Designing a nanobody against CutA

An arginine on a loop, with hydrophobic side chains nearby, marks this site on the divalent-cation tolerance protein CutA. All structures and binding outcomes here are computer predictions, with nothing measured.

The target sequence: MKYIYVYVTVLSNKDAESITEHILKGRIAACVNCFPVKSTYLWKGKIEKANEYVLLIKTIEQLFPQLERKIKKMHPYKIPCITKINVKPNDEYATWILKEIGSS

The starting nanobody: QVQLVESGGGLVQAGGSLRLSCAASGIIISGNTMAWYRQDPGKQRALVARIFIEGFTLYDDSVKGRFTISRDNAKNTVHLQMNSLKPEDTAVYYCNALSDFTTDEYWGQGTQVTVSS

Predicted structure:
């Protein structure tokens, strides 16, 4: 089983909360960490700044297509940051992730 | 009104096969994560198999390789093919739907499966 964390940035806490609820209730992730972030990025040749939120979503690789589609549907940006990170959690945590998604 | 109606349960000898069906109305199964759960007397419902909207499937370890979950979008029906049945598979089996859009959860009323030795 390949485990992933998915890194997503959103502009508002309301969007962060809504996406988190849908992902967990849909059983396409076991856990979401949410934290505020100061973003600095290039936009139309200029440096821009924003206060955003990061969702760090903990799931398995096989659910990434569904997760990506769900987030794109709910996200206000046309090009949202949705980044898959391959991870190796400790065995007990990995077992817990699978149990919560629906494989015990 | 969402309704899930299970059928195909019954009495079967060990080693035999059954095919459970879950006919859905009020939802479109292609927009839902569908699952089969089982309930033993005095216990909570436990996951048997799940099919996600993108087609990925998960199985409880005790049924892996013996049971197959599938959907028929044209008939709006989910199936559980149960092969190589064991007495331990005796339970009430429930159809479950998790809506992708609303995150609402729906349950059928269950169908009894009894496996004799």
């Amino acid at each position: 089983m390949k485990y992933i964390y998915v890194y997503v940035t959103v502009l508002s806490n309301k969007d962060a909360e809504s996406i988190t609820e849908h992902i967990l209730k849909g059983r396409i992730a076991a856990c979401v960490n949410c934290f505020p972030v100061k973003s600095t990025y290039l936009w139309k040749g200029k440096i821009e700044k924003a206060n955003e939120y990061v969702l760090l979503i903990k799931t398995i690789e096989q659910l990434f297509p569904q997760l990506e589609r769900k987030i794109k549907k709910m996200h206000p940006y046309k090009i949202p940051c949705i980044t898959k990170i391959n991870v190796k959690p400790n065995d007990e945590y990995a077992t817990w992730i699978l149990k919560e998604i629906g494989s015990s | 009104q969402v309704q899930l109606v299970e059928s195909g349960g019954g009495l079967v000898q060990a080693g035999g096969s059954l095919r459970l069906s879950c006919a859905a109305s009020g939802i479109i199964i292609s927009g839902n994560t569908m699952a089969w759960y089982r309930q033993d007397p005095g216990k909570q419902r436990a996951l048997v198999a799940r099919i996600f909207i993108e087609g990925f499937t998960l199985y409880d370890d005790s049924v892996k390789g013996r049971f197959t979950i599938s959907r028929d979008n044209a008939k709006n029906t989910v199936h559980l093919q149960m092969n190589s049945l064991k007495p331990e598979d005796t339970a009430v089996y429930y159809c479950n739907a998790l809506s992708d859009f609303t995150t609402d959860e729906y349950w059928g009323q269950g169908t009894q499966v009894t496996v004799s030795s």

Numbering is sequential along each chain, with no antibody scheme. The binder's CDR2 faces CutA's I28 and the stretch from I60 to R69, while CDR3 reaches H22, K25, R27 and K70. Every mutation is in the binder, and every mutant is compared with the reference, the best design so far.

1. True or false: F52->W + L98->I binds less tightly than the starting design? False; it is predicted to bind more tightly and becomes the reference. In CDR2, tryptophan keeps phenylalanine's packing on CutA's L63 and I101, trades I28 for Q66, and hydrogen-bonds to the R27 backbone. Its ring NH, which phenylalanine lacks, may explain the gain. In CDR3, isoleucine lies against target R27 as leucine did, and D100 gains a salt bridge to target R69.

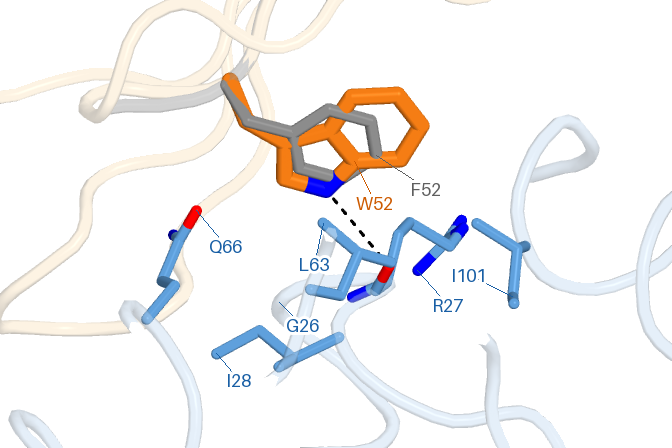
F52->W among target R27, I28, L63, Q66 and I101, with the old side chain gray, the new orange and the target blue. Each close-up shows one of several predicted models, with close polar atoms joined by dashes; the discussion ignores those that don't recur across predictions.

2. How does R50->L + I53->N + F56->Y + I98->M change affinity? It probably lowers it sharply, and the model cannot place the binder reliably. In the reference, R50 rests against CutA's R27 despite their like charges and hydrogen-bonds to the I101 backbone, which leucine's side chain cannot do. F56 covers target I60, Q62 and L63, where an added hydroxyl might fit poorly. No single mutation can be blamed.

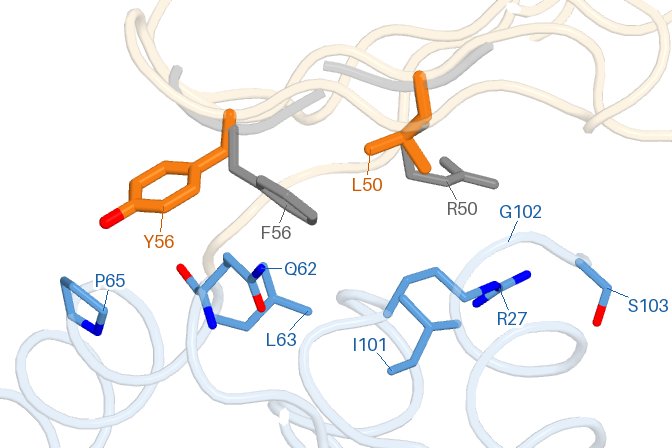
F56->Y and R50->L, overlaid on the earlier pose, near target R27, Q62, L63 and I101.

3. Would I53->V + L58->I + I98->E + D100->G bind less well than the reference? Yes, far less well by prediction, with no trustworthy pose. Glycine removes the carboxylate that pairs with CutA's R69 and K70. Glutamate might seem a good partner for target R27, but it replaces hydrophobic packing. The two CDR2 mutations alter only marginal contacts.

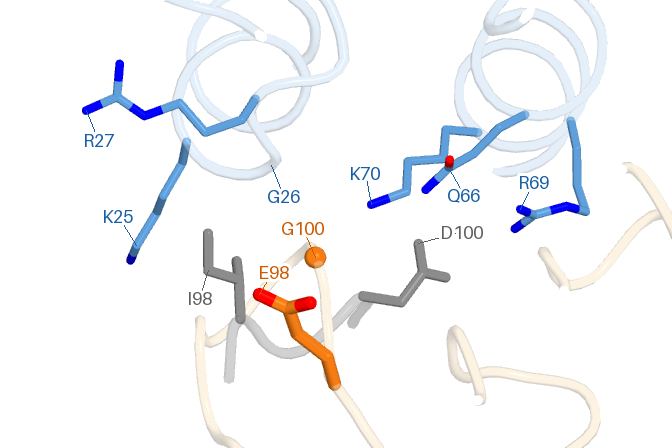
D100->G and I98->E near target R27, R69 and K70.

4. What is I28->S + I29->V + E54->Y + T103->V likely to do to binding? Likely enhance it, so all four carry forward. The CDR1 positions, 28 and 29, make no lasting contact. Tyrosine replaces the salt bridge to CutA's R69 with a hydrogen bond and extends packing from Q66 to P65, while valine sits on target H22 and K25 as threonine did. Binder I53 gains a backbone hydrogen bond to target Q66, though D100 loses its salt bridge to K70. Better nonpolar packing may be the advantage.

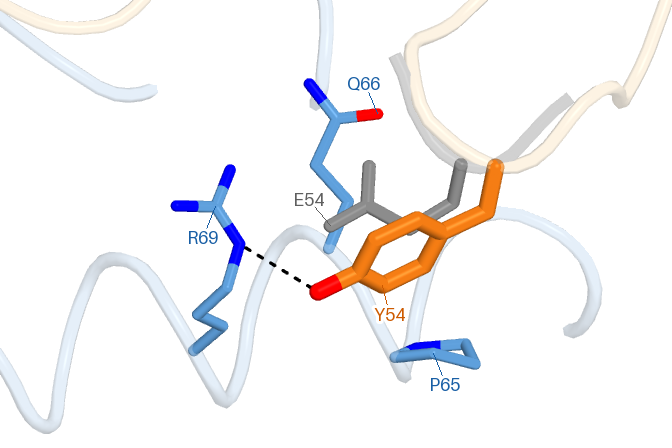
E54->Y beside target P65, Q66 and R69.

5. True or false: I53->L + F56->N + L58->F + D100->N binds less tightly than the reference? True; predicted binding falls steeply and the pose is uncertain. The asparagines remove the ring covering CutA's I60 and L63 and the charge that pairs with R69. Either loss could matter, as could extra bulk against target L98.

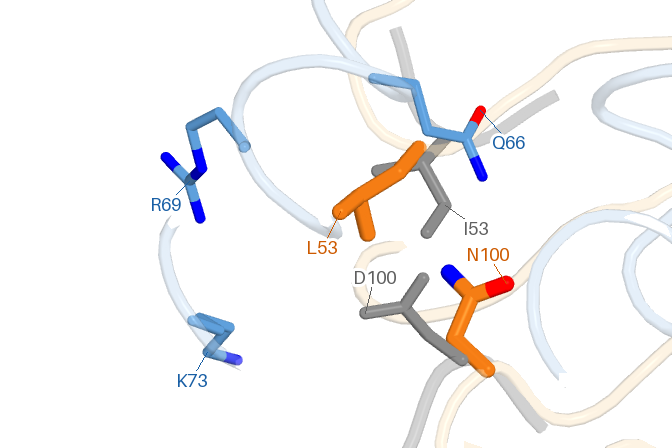
D100->N and I53->L near target Q66 and R69.

6. How does Y54->E + V103->L change affinity? It probably lowers it greatly. Glutamate still touches CutA's P65 and Q66 but loses tyrosine's hydrogen bond to R69. Leucine keeps valine's partners, target H22 and K25, and binder D100 regains its salt bridge to K70. These modest shifts do not explain so large a drop.

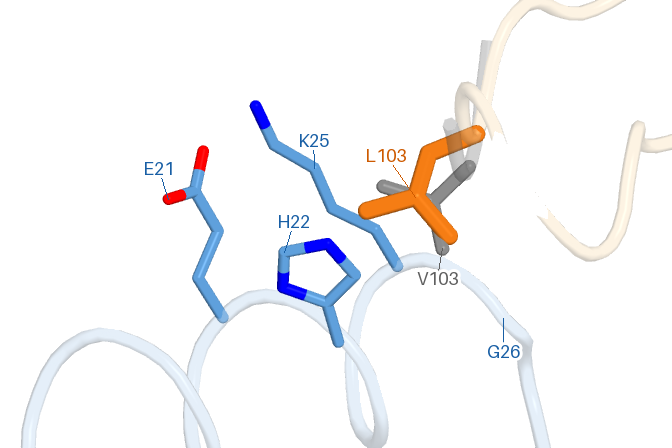
V103->L beside target H22 and K25.

7. Would F56->V + I98->G bind less well than the reference? Yes, much less well, the model predicts, and it finds no dependable pose. Valine has less reach than the ring lying across CutA's I60, Q62 and L63, and glycine offers no side chain to G26 and R27. Lost packing in both loops is a plausible cause.

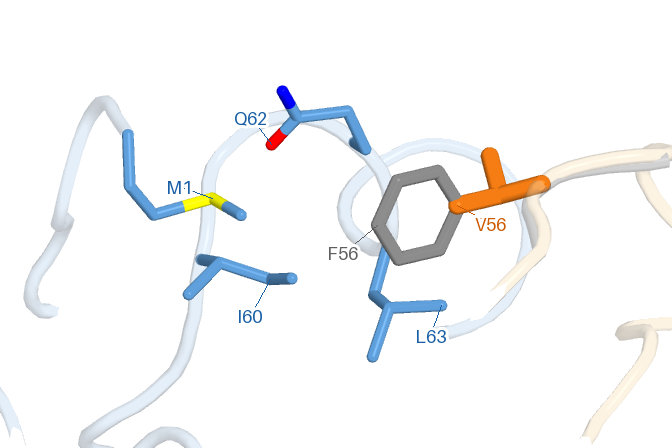
F56->V, overlaid on the earlier pose, near target I60, Q62 and L63.

8. What is R50->S + Y54->Q + L58->Y + F101->S likely to do to binding? Likely diminish it severely, leaving the placement unresolved. The mutant gives up arginine's long chain against CutA's R27 and tyrosine's ring against P65, and puts a larger residue beside target L98. Binder F101 only grazes the target, so its replacement seems a weaker suspect.

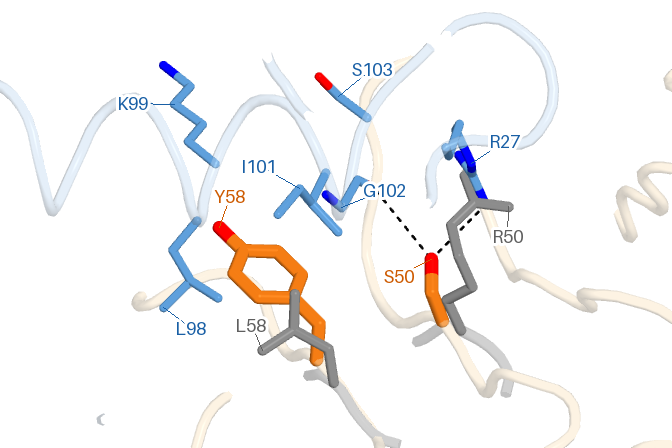
L58->Y and R50->S near target R27, L98 and I101.

9. True or false: R50->M + I53->N + Y54->D binds less tightly than the reference? True, according to the prediction. Methionine keeps the packing on CutA's R27 without the like charge. However, N53 only brushes target Q66 and R69, and D54 hydrogen-bonds to Q66 but no longer covers P65. Thinner packing here may outweigh any relief of repulsion.

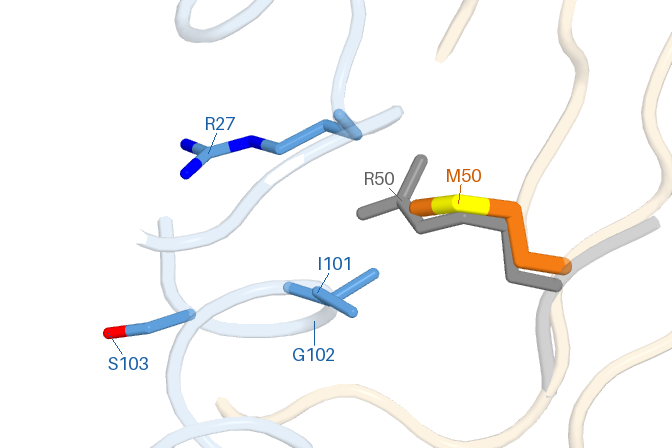
R50->M near target R27, I101 and G102.

10. How does I53->L + T57->A + S99->D change affinity? It probably raises it, making this the reference. Leucine keeps isoleucine's packing and backbone hydrogen bond with CutA's Q66, while positions 57 and 99 have no steady contact. Elsewhere, binder T33 gains a hydrogen bond to target Q66, and framework Y37 meets target S104. The binder may be seated better, but the credit cannot be divided.

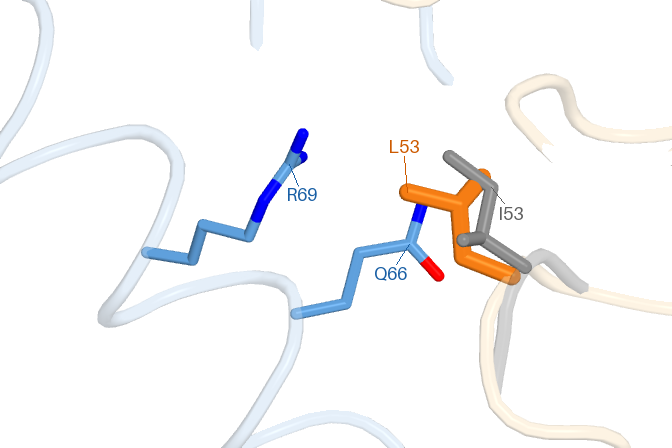
I53->L beside target Q66 and R69.

11. Would R50->E + L53->F bind less well than the reference? Yes, the predicted loss is large, and no pose is convincing. Glutamate opposite CutA's R27 looks attractive on charge alone, but it is shorter than the arginine that packs there. Phenylalanine might also crowd target Q66.

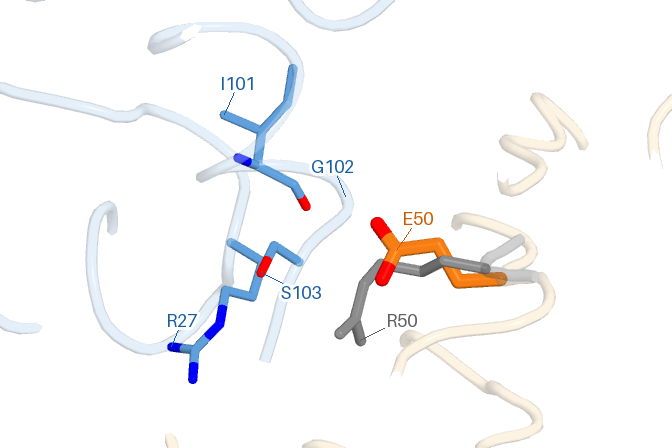
R50->E, overlaid on the earlier pose, near target R27 and I101.

12. What is W52->F + L53->I likely to do to binding? Likely diminish it. Phenylalanine keeps CutA's L63 and I101 but cannot hydrogen-bond to the R27 backbone, and isoleucine touches Q66 without leucine's backbone hydrogen bond. Binder D100 picks up target Q66, but T33 loses it, Y37 leaves S104 and F56 leaves L63. This pair may help position its neighbors.

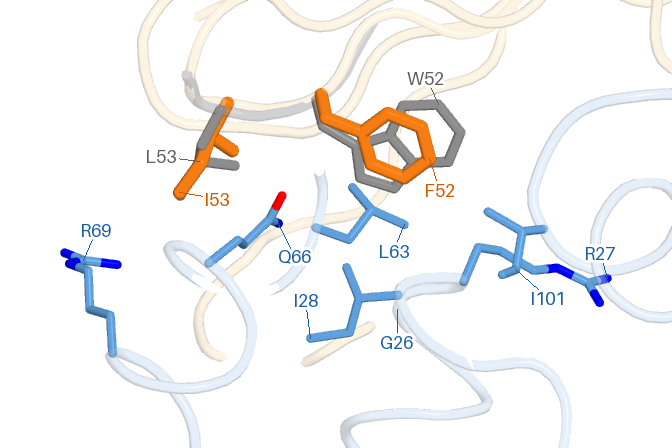
W52->F and L53->I near target R27, L63, Q66 and I101.

13. True or false: W52->F + Y54->E + V103->T binds less tightly than the reference? True, by a wide predicted margin. The hydrogen bond to CutA's R27 backbone goes again. Glutamate exchanges packing on target P65 and Q66 for a salt bridge to R69, while binder D100 shifts its bridge from R69 to K70. Threonine keeps valine's contacts. The new charge pairs seem poor compensation.

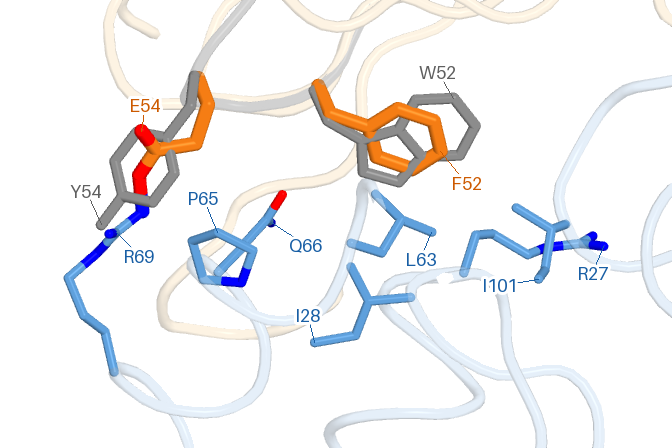
W52->F and Y54->E near target R27, P65, Q66 and R69.

14. How does W52->F + Y54->E + I98->L change affinity? It probably lowers it substantially. Phenylalanine again lacks the bond to CutA's R27 backbone, and glutamate pairs with R69 as binder D100 turns to K70. Leucine touches target G26 and R27 just as isoleucine does, so the contacts reveal no cost specific to it.

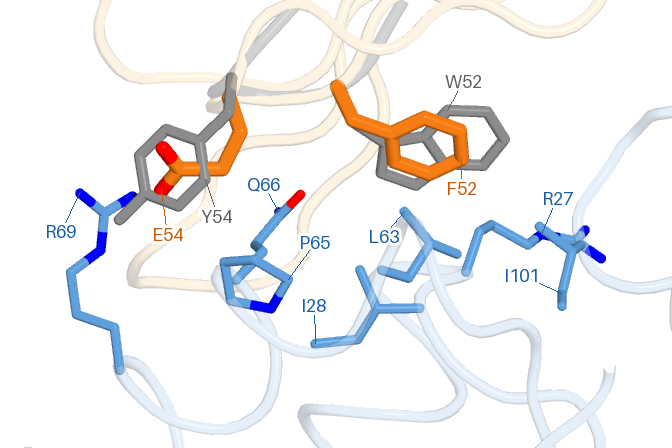
W52->F and Y54->E near target R27, I28, P65 and R69.

15. Would W52->F + L53->I + Y54->E bind less well than the reference? Yes, less well in the model. The hydrogen bonds from positions 52 and 53 to CutA's R27 and Q66 disappear, and glutamate leaves P65 and Q66 for R69. Mutant 12 fares similarly while keeping tyrosine, so glutamate brings neither a rescue nor a clear extra penalty here.

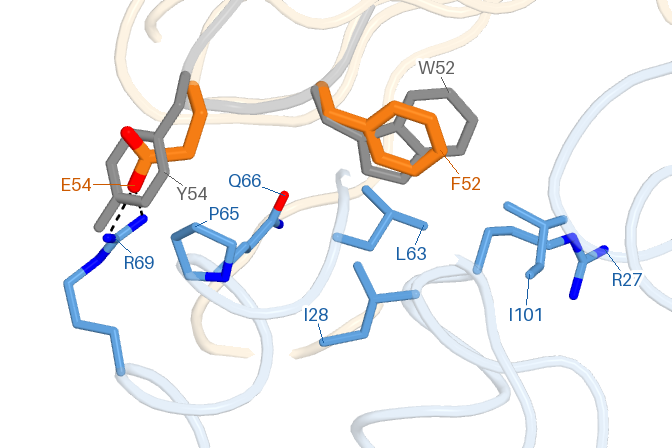
W52->F and Y54->E near target R27, L63, Q66 and R69.

16. What is R50->H + L53->E + T102->Q likely to do to binding? Likely diminish it greatly, with no reliable pose. Histidine lacks arginine's reach along CutA's R27, and glutamate puts charge where leucine packs on Q66; either could be responsible. Binder T102 only skims target H22.

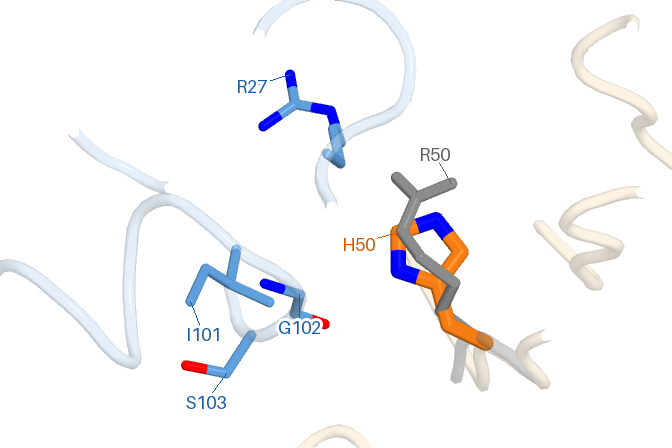
R50->H near target R27, I101 and G102.

The best design is mutant 10, which includes the mutations of mutants 1 and 4. It has a confidently modelled interface and is predicted to bind far better than the start.

Its sequence: QVQLVESGGGLVQAGGSLRLSCAASGISVSGNTMAWYRQDPGKQRALVARIWLYGFALYDDSVKGRFTISRDNAKNTVHLQMNSLKPEDTAVYYCNAIDDFTVDEYWGQGTQVTVSS

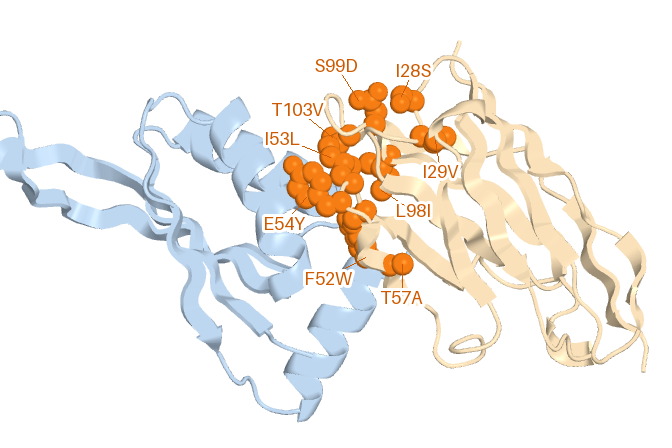
The final complex, with CutA pale blue, the binder pale orange and the side chains changed from the start as orange spheres.

What does CutA want, then? Every mutant combines mutations, so these preferences are inferences. The predictions favor a largely aromatic, hydrophobic CDR2: tryptophan at 52 to pack on target L63 and I101 and bond to the R27 backbone, leucine at 53 against Q66, tyrosine at 54 over P65, and phenylalanine at 56 across I60, Q62 and L63. In CDR3 they favor isoleucine at 98 against target G26 and R27, aspartate at 100 for R69 and K70, and compact valine at 103 on H22 and K25.

They also favor keeping the binder's R50, despite its like-charged neighbor, and L58 against target L98. They weigh against shrinking the side chains at 52, 56 and 98, removing the charge at 100, and giving up packing to place more acids opposite CutA's arginines.